Mutating an antibody against an actinomycete DUF397 protein

The target was a DUF397 domain-containing protein from Actinomycetes: MRSVAKFCGQCNCGCPELFVDETAPVERQVVITDDFGQRVEMSLDQFGSIVEAAKSGSLDSLALVH

The starting antibody Fv, numbered sequentially along each chain, was: VH: QVQLKESGPGLVAPSQSLSITCTVSGFSLTSSAIHWVRQPPGKGLEWLGVIAFGRPPRYNSALMSRLSINRDNSKSQVFLKLNSLQTDDTAIYYCARFVDTQDISRFYWGQGTLVTVSA VL: DIQMTQSPASLSASVGETVTITCRASENIFDKLAWYQHKQGKSPQLLVYNADNLAEGVPSRFSGSGSGTQFSLKINSLQPEDFGSYYCQHQFIVPFTFGGGTKLEIK

Predicted structure:
């Protein structure tokens, strides 16, 4: 499998990366890693809530931070 | 031009501490992750730890009681310290920069420095 | 911690032969695997990143494949300069552990 997306910022010290494993248990099908030894696991439904929050514009003020 | 260079003591007695300096150029430590890797003679590569800006260091769990990694951004230096040395700590020690972008994920390695632990 | 099991530990082959080295991860690392060539007195040299991407400057006779937990490095038509040691390393979550290595020798 390959990563679904990388979320690179300004530094070259790593990019959080999104993975999907639909063969995993429901609660661990979405993985977001950092390059420093941590990961966050969630369900596809939980990730869908992030997507809906972004689509609704409720997170837009966070994206305008420089 | 990205460059990393390790500088170590060469020979150290058992029970003492090892200190190695990784001096970097061509990039900023404030936007970088620096890893340490070693290779004992006749053996494989062993990951030791990582330090990145704004994050606590992470260590190889087998060595973490003896190992520390620190950095000085103003001098462009990263430091490895290993306490309570034993002869099986003899190895070539490398520092390496991990670069992770949209296009590539790779290490850029220093040349390595041999440290021998012997009475 | 994710363990990398690399095989074979050593391999003898002749110039012109094709060889394959394998690595197995103890858990899913997706495609986050690198292959290195390591010659004595040199730093490790990247061959393949993210399982199947050939690093710049690496001859096309090298190729990587696999995902999940099973990975391979294939070297077609061996050349004299290809003899040495080879390592896999995962780059999914720290610690970024290495396989035990494969020493490739001239037969």
């Amino acid at each position: 499998m390959r990563s679904v997306a990388k979320f690179c910022g300004q530094c070259n010290c790593g990019c959080p990366e999104l993975f999907v494993d639909e063969t995993a248990p429901v609660e661990r099908q979405v993985v977001i890693t950092d390059d420093f030894g941590q990961r966050v696991e969630m369900s596809l439904d939980q990730f869908g809530s992030i997507v809906e929050a972004a689509k609704s514009g409720s997170l837009d003020s966070l994206a305008l931070v420089h | 031009q990205v460059q990393l260079k390790e500088s170590g003591p060469g020979l150290v007695a058992p029970s003492q501490s090892l200190s190695i300096t990784c001096t970097v150029s061509g990039f900023s430590l404030t936007s970088s992750a620096i890893h340490w890797v070693r290779q004992p003679p006749g053996k494989g590569l062993e990951w030791l730890g990582v330090i990145a800006f704004g994050r606590p260091p992470r260590y190889n769990s087998a060595l973490m009681s003896r190992l520390s990694i620190n950095r000085d951004n103003s001098k462009s230096q990263v430091f490895l310290k290993l306490n309570s040395l034993q002869t099986d700590d003899t190895a070539i020690y490398y520092c390496a920069r991990f670069v992770d972008t949209q296009d590539i994920s790779r290490f850029y390695w220093g040349q390595g420095t041999l440290v021998t632990v012997s009475a | 911690d994710i363990q990398m099991t690399q095989s074979p530990a050593s391999l003898s082959a002749s110039v012109g032969e094709t060889v394959t080295i394998t690595c197995r991860a103890s858990e899913n690392i997706f495609d986050k695997l690198a292959w290195y060539q390591h010659k004595q007195g040199k730093s490790p040299q990247l061959l393949v990143y993210n399982a199947d991407n050939l690093a710049e400057g690496v001859p096309s006779r090298f190729s990587g494949s696999g995902s999940g937990t099973q990975f391979s490095l294939k070297i077609n038509s061996l050349q004299p300069e290809d003899f040495g040691s080879y390592y896999c390393q995962h780059q999914f979550i720290v610690p970024f552990t290495f396989g035990g290595g494969t020493k490739l020798e001239i037969k």

All structures were predicted, and every outcome came from comparing computed interfaces, not from measurement.

The first step put histidine in place of heavy-chain Arg55 and leucine in place of heavy-chain Arg58. Both arginines contacted target Phe36, and Arg55 formed a salt bridge with target Asp34. The variant ranked far worse than the template, the best design so far. It could not be docked reliably, leaving the cause uncertain.

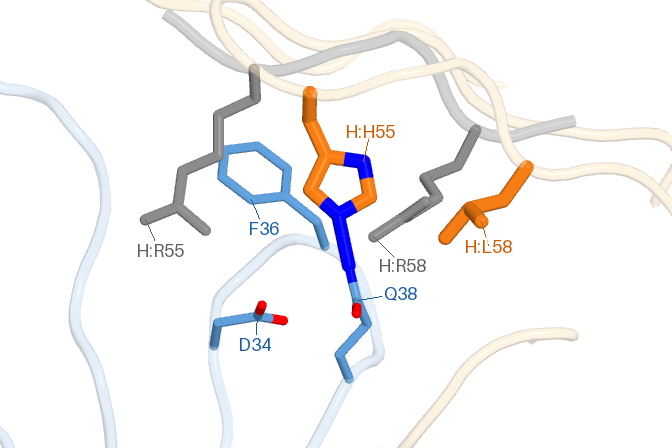
Heavy-chain His55 and Leu58 (orange) replace arginines (gray) near target Asp34, Phe36 and Gln38 (blue). The close-ups each come from a single predicted structure, whose polar contacts are dashed; some don't hold up in repeat predictions, and the text doesn't count them.

Next came glutamine in place of heavy-chain Asp100, which paired with target Lys6, and glycine in place of heavy-chain Ser105, which hydrogen-bonded to that lysine. Predicted affinity decreased sharply. No dependable pose emerged, perhaps because the lysine had lost both partners.

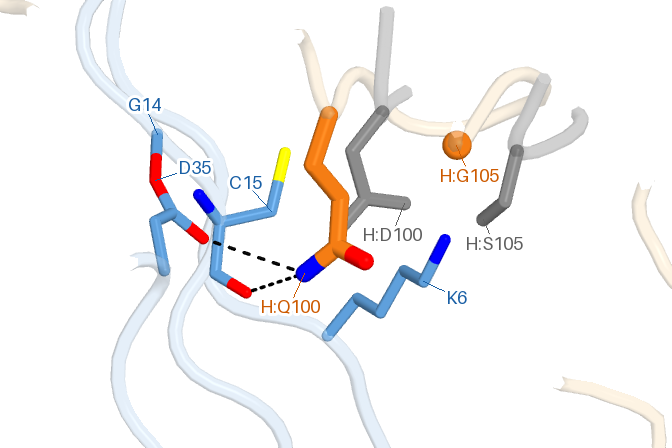
Heavy-chain Gln100 and Gly105 with target Lys6, Gly14, Cys15 and Asp35.

Step three combined proline in place of heavy-chain Ser105 with valine and leucine in place of light-chain Asn50 and Phe92. Asn50 grazed target Arg2, while Phe92 rested against target Phe19 and Thr33. The set was predicted to be very harmful, and its placement was too uncertain to show why.

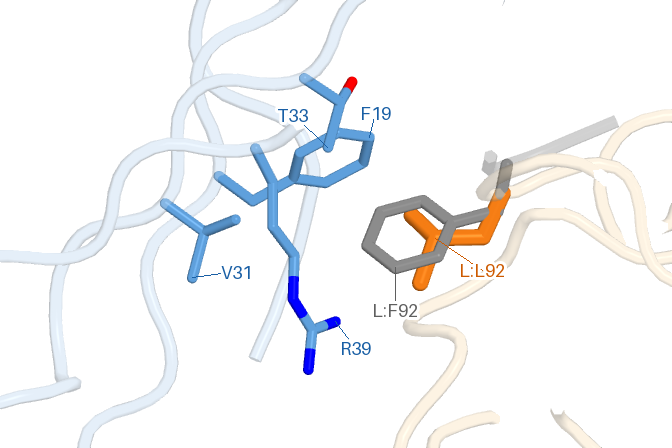
Light-chain Leu92 with target Phe19, Val31, Thr33 and Arg39.

Lysine then went in place of heavy-chain Ser31, which touched target Cys11, with proline and glutamine in place of light-chain Asp31 and Phe92. Asp31 shared a backbone hydrogen bond with target Met1 and a salt bridge with target Arg2. This ranked far worse, without a trustworthy pose. Proline lacks both charge and a backbone amide hydrogen, which may have contributed.

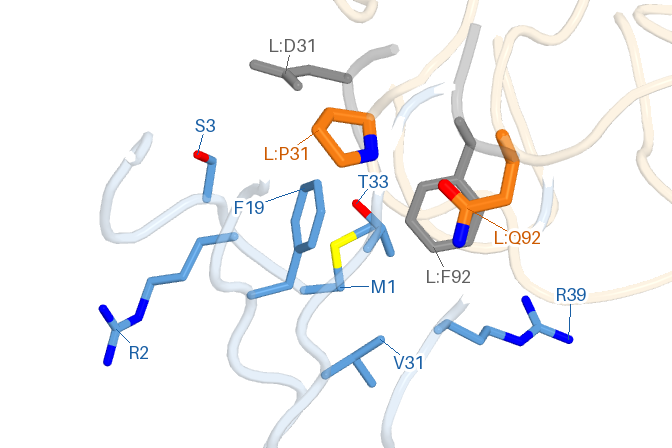
Light-chain Pro31 and Gln92 with target Met1, Arg2, Phe19 and Thr33.

Step five put tryptophan in place of both light-chain Phe30, which lay against target Met1, Phe19 and Asp21, and light-chain Phe96, which brushed target Asp35. Predicted affinity increased, and this became the template. Trp30 kept those contacts and added packing and a hydrogen bond to the backbone of target Val20, while Trp96 stayed marginal. The larger ring and its NH donor plausibly suited position 30, though neither mutation was tried alone.

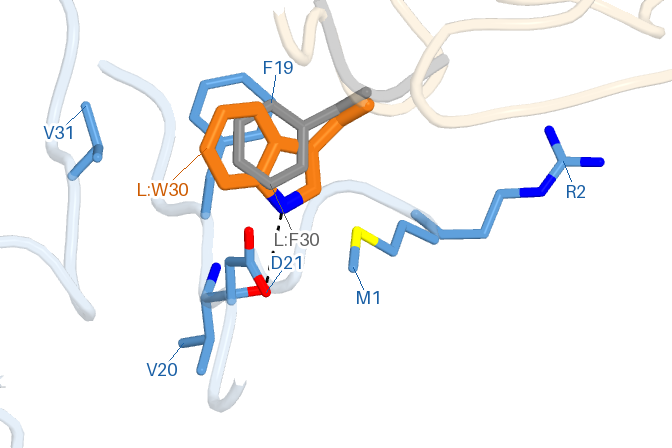
Light-chain Trp30 with target Met1, Phe19, Val20 and Asp21.

Glutamine in place of heavy-chain Arg55, the partner of target Asp34, accompanied isoleucine in place of light-chain Phe92, the ring against target Phe19 and Thr33. The pair was expected to hurt. Ile92 kept both neighbours and Gln55 still met target Phe36, so the missing salt bridge was a likely cost.

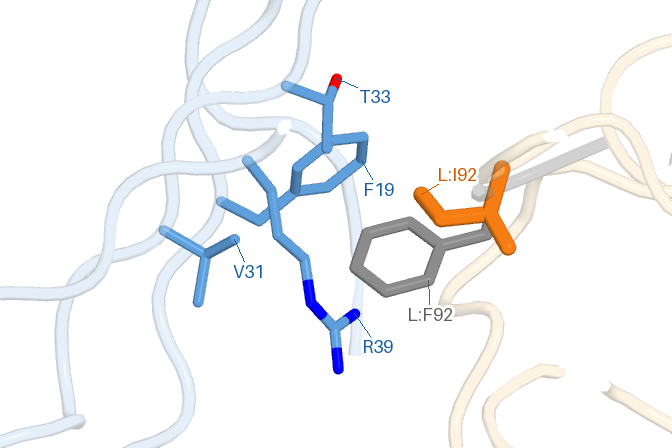
Light-chain Ile92 with target Phe19, Val31, Thr33 and Arg39.

Step seven put methionine in place of heavy-chain Ala33, which touched target Phe36, and serine and tyrosine in place of light-chain Asp52 and Ile93, which met target Arg2 and Arg39 respectively. It ranked worse. Met33 contacted target Asp35 instead, and Tyr93 hydrogen-bonded to Arg39. However, the salt bridges from Asp52 to Arg2 and from light-chain Glu27 to Arg39 vanished, probably outweighing the new contacts.

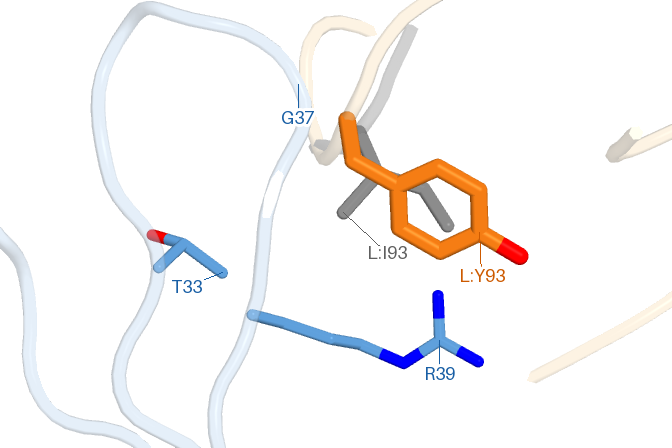
Light-chain Tyr93 with target Thr33, Gly37 and Arg39.

Lysine, asparagine and isoleucine then went in place of heavy-chain Ser31, Ser32 and Pro57. Of these, only Ser31 reached the target, now grazing its Asn12. The mutations were predicted to be helpful and entered the template. Asn32 hydrogen-bonded to Asn12, whereas Lys31 remained peripheral and Ile57 made no lasting contact. Pairing the two amides was the simplest explanation.

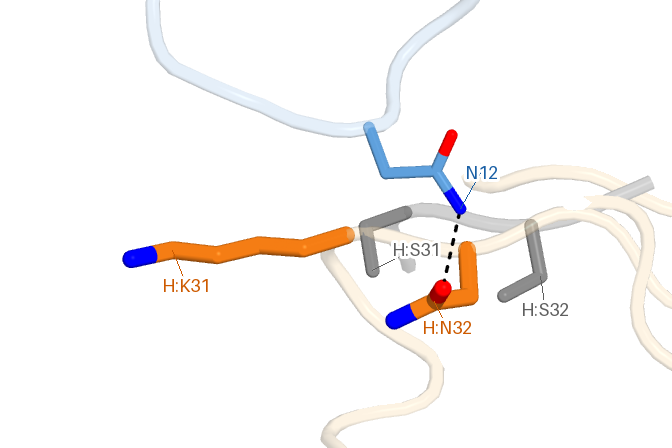
Heavy-chain Lys31 and Asn32 with target Asn12.

Step nine put histidine in place of heavy-chain Phe53, which had no stable contact, and tyrosine in place of heavy-chain Phe98, which skimmed target Asn12 and Asp35. The result ranked better and became the template. Neither residue gained contacts, but heavy-chain Asp100 and Ser105 picked up hydrogen bonds to the target's Cys15 backbone and Lys6 respectively, suggesting an indirect effect.

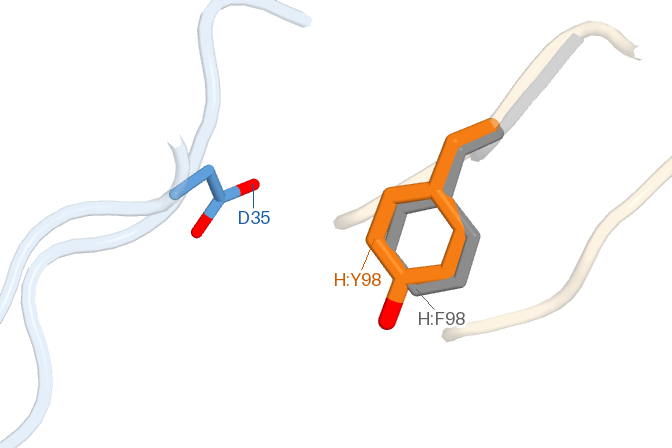
Heavy-chain Tyr98 with target Asp35.

Glutamine in place of light-chain Glu27, salt-bridged to target Arg39, came with isoleucine in place of light-chain Gln91, which had no regular target partner. The pair was predicted to be harmless, ranking about the same, and the template stayed. Gln27 only brushed Arg39, so either the bridge mattered little or gains elsewhere, including light-chain Phe92 meeting Arg39, offset it.

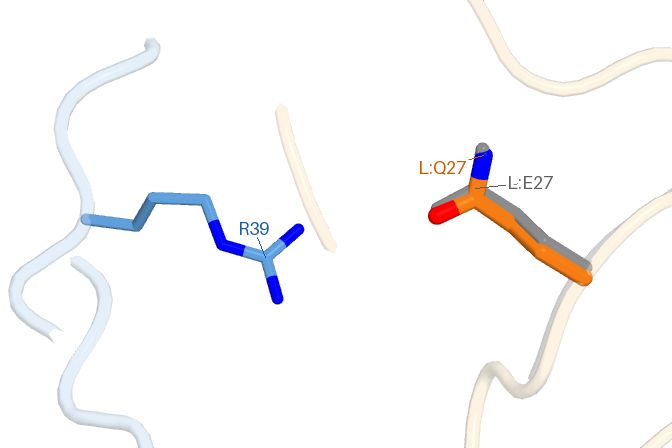
Light-chain Gln27 with target Arg39.

Step eleven put phenylalanine in place of light-chain Trp30, hydrogen-bonded to target Val20, and valine in place of light-chain Asp31, which held target Arg2 and Ser3. Predicted affinity decreased greatly. The Val20 bond and both salt bridges to Arg2 disappeared, and light-chain Ser67 released target Met1. The target's N-terminus apparently depended on this polar network.

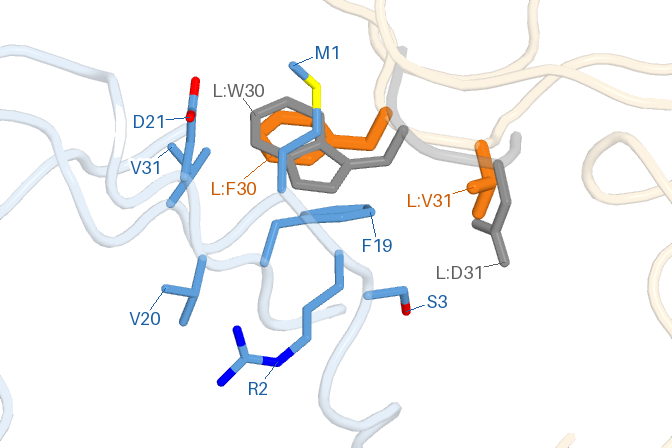
Light-chain Phe30 and Val31 with target Met1, Arg2, Ser3 and Val20.

Phenylalanine in place of light-chain Trp30 was then combined with aspartate in place of heavy-chain Asn32, the partner of target Asn12, and phenylalanine in place of heavy-chain His53, which lacked stable contacts. This ranked worse. Asp32 merely grazed Asn12, and Phe30 lost target Arg2 and Val20, consistent with the hydrogen bonds from Asn32 and Trp30 being useful.

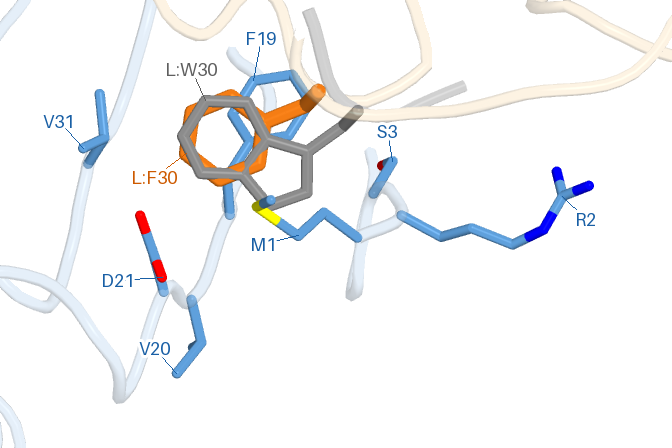
Light-chain Phe30 with target Met1, Phe19, Val20, Asp21 and Val31.

Step thirteen put threonine in place of both heavy-chain Asp100 and light-chain Asp52, salt-bridged to target Lys6 and Arg2 respectively. These mutations were expected to hurt badly. Thr100 hydrogen-bonded to Lys6, while Thr52 hardly reached Arg2. Neutral hydroxyls seemed poor substitutes for carboxylates opposite these positive charges.

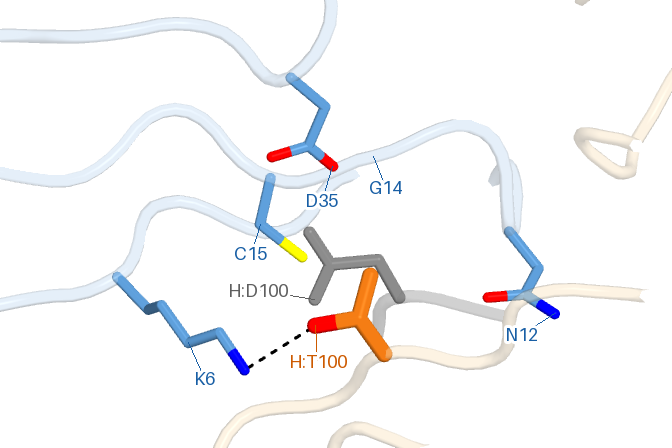
Heavy-chain Thr100 with target Lys6, Asn12, Gly14 and Cys15.

Histidine in place of heavy-chain Lys31, lightly touching target Asn12 and Cys13, accompanied aspartate in place of light-chain Phe92, which covered target Phe19 and Thr33. The variant ranked far worse and had no reliable placement. Burying a charge against Phe19 would be costly, though no contacts could confirm that explanation.

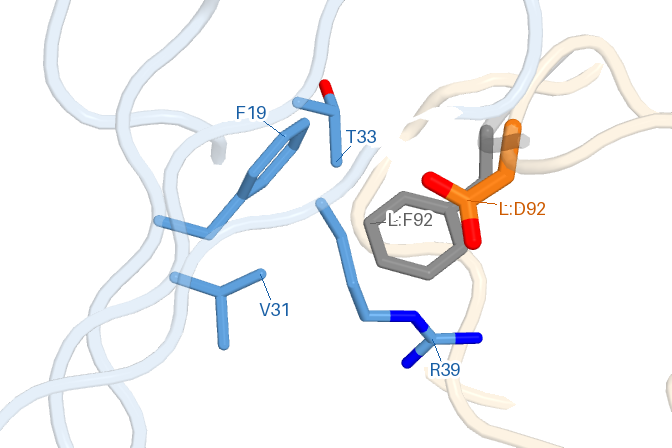
Light-chain Asp92, laid onto the template's pose, with target Phe19 and Thr33.

Step fifteen put glutamate in place of light-chain Gln91, which lacked stable contacts, and glutamine in place of the neighbouring Phe92. They were predicted to be very harmful. Gln92 kept target Phe19 but lost Thr33, and Glu91 found no partner. Heavy-chain hydrogen bonds to target Asn12 and Cys15 also disappeared, suggesting that added polarity here unsettled the wider interface.

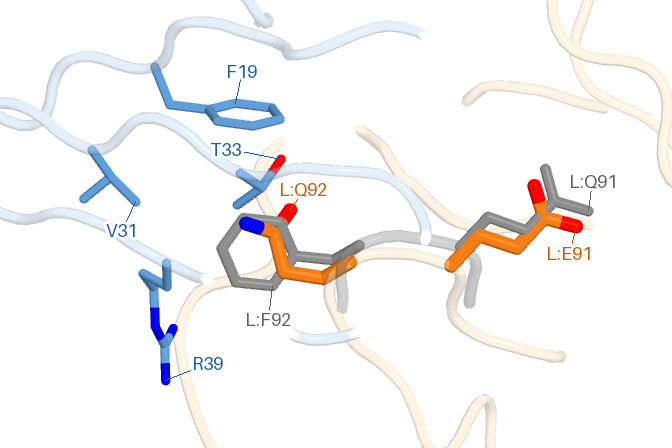
Light-chain Glu91 and Gln92 with target Phe19, Val31, Thr33 and Arg39.

Serine in place of heavy-chain Asp100 and leucine in place of light-chain Asp31 changed the partners of target Lys6 and Arg2. Predicted affinity decreased steeply. Ser100 hydrogen-bonded to target Asp35, and Leu31 lay against target Met1, Arg2 and Phe19, but these contacts apparently could not replace the salt bridges.

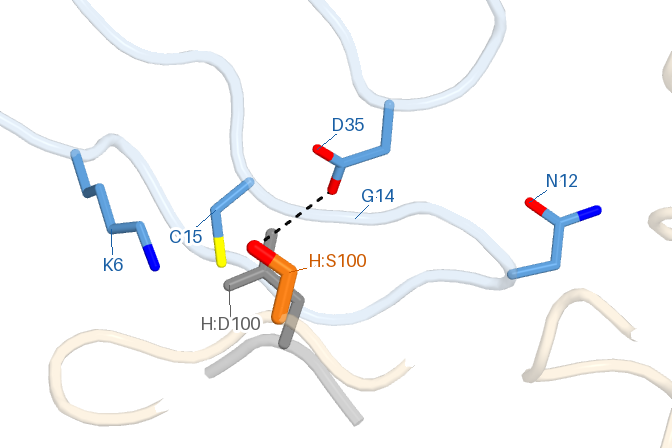
Heavy-chain Ser100 with target Lys6, Gly14 and Asp35.

The best design was the template from step nine, carrying heavy-chain Lys31, Asn32, His53, Ile57 and Tyr98 with light-chain Trp30 and Trp96. It ranked far better than the start, and its interface was predicted with moderate confidence: VH: QVQLKESGPGLVAPSQSLSITCTVSGFSLTKNAIHWVRQPPGKGLEWLGVIAHGRPIRYNSALMSRLSINRDNSKSQVFLKLNSLQTDDTAIYYCARYVDTQDISRFYWGQGTLVTVSA VL: DIQMTQSPASLSASVGETVTITCRASENIWDKLAWYQHKQGKSPQLLVYNADNLAEGVPSRFSGSGSGTQFSLKINSLQPEDFGSYYCQHQFIVPWTFGGGTKLEIK

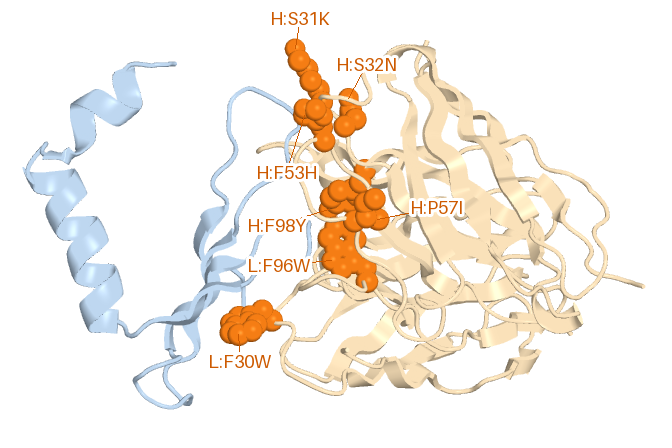
The final complex, with the target pale blue, the binder pale orange and mutated side chains as orange spheres.

Because mutations always came in groups, each position's role remained an inference. The predictions favored carboxylates facing the target's basic N-terminal stretch: heavy-chain Asp100 at Lys6, and light-chain Asp31 and Asp52 at Arg2. Around target Phe19 they favored aromatic rings, with light-chain Phe92 supplying packing and light-chain Trp30 also reaching the target's Val20 backbone. Heavy-chain Arg55 offered a positive charge to target Asp34, and heavy-chain Asn32 an amide to target Asn12. Light-chain Glu27 appeared more replaceable. The predictions argued against neutralizing those aspartates or Arg55, shrinking Trp30, or putting polar or charged side chains at light-chain position 92.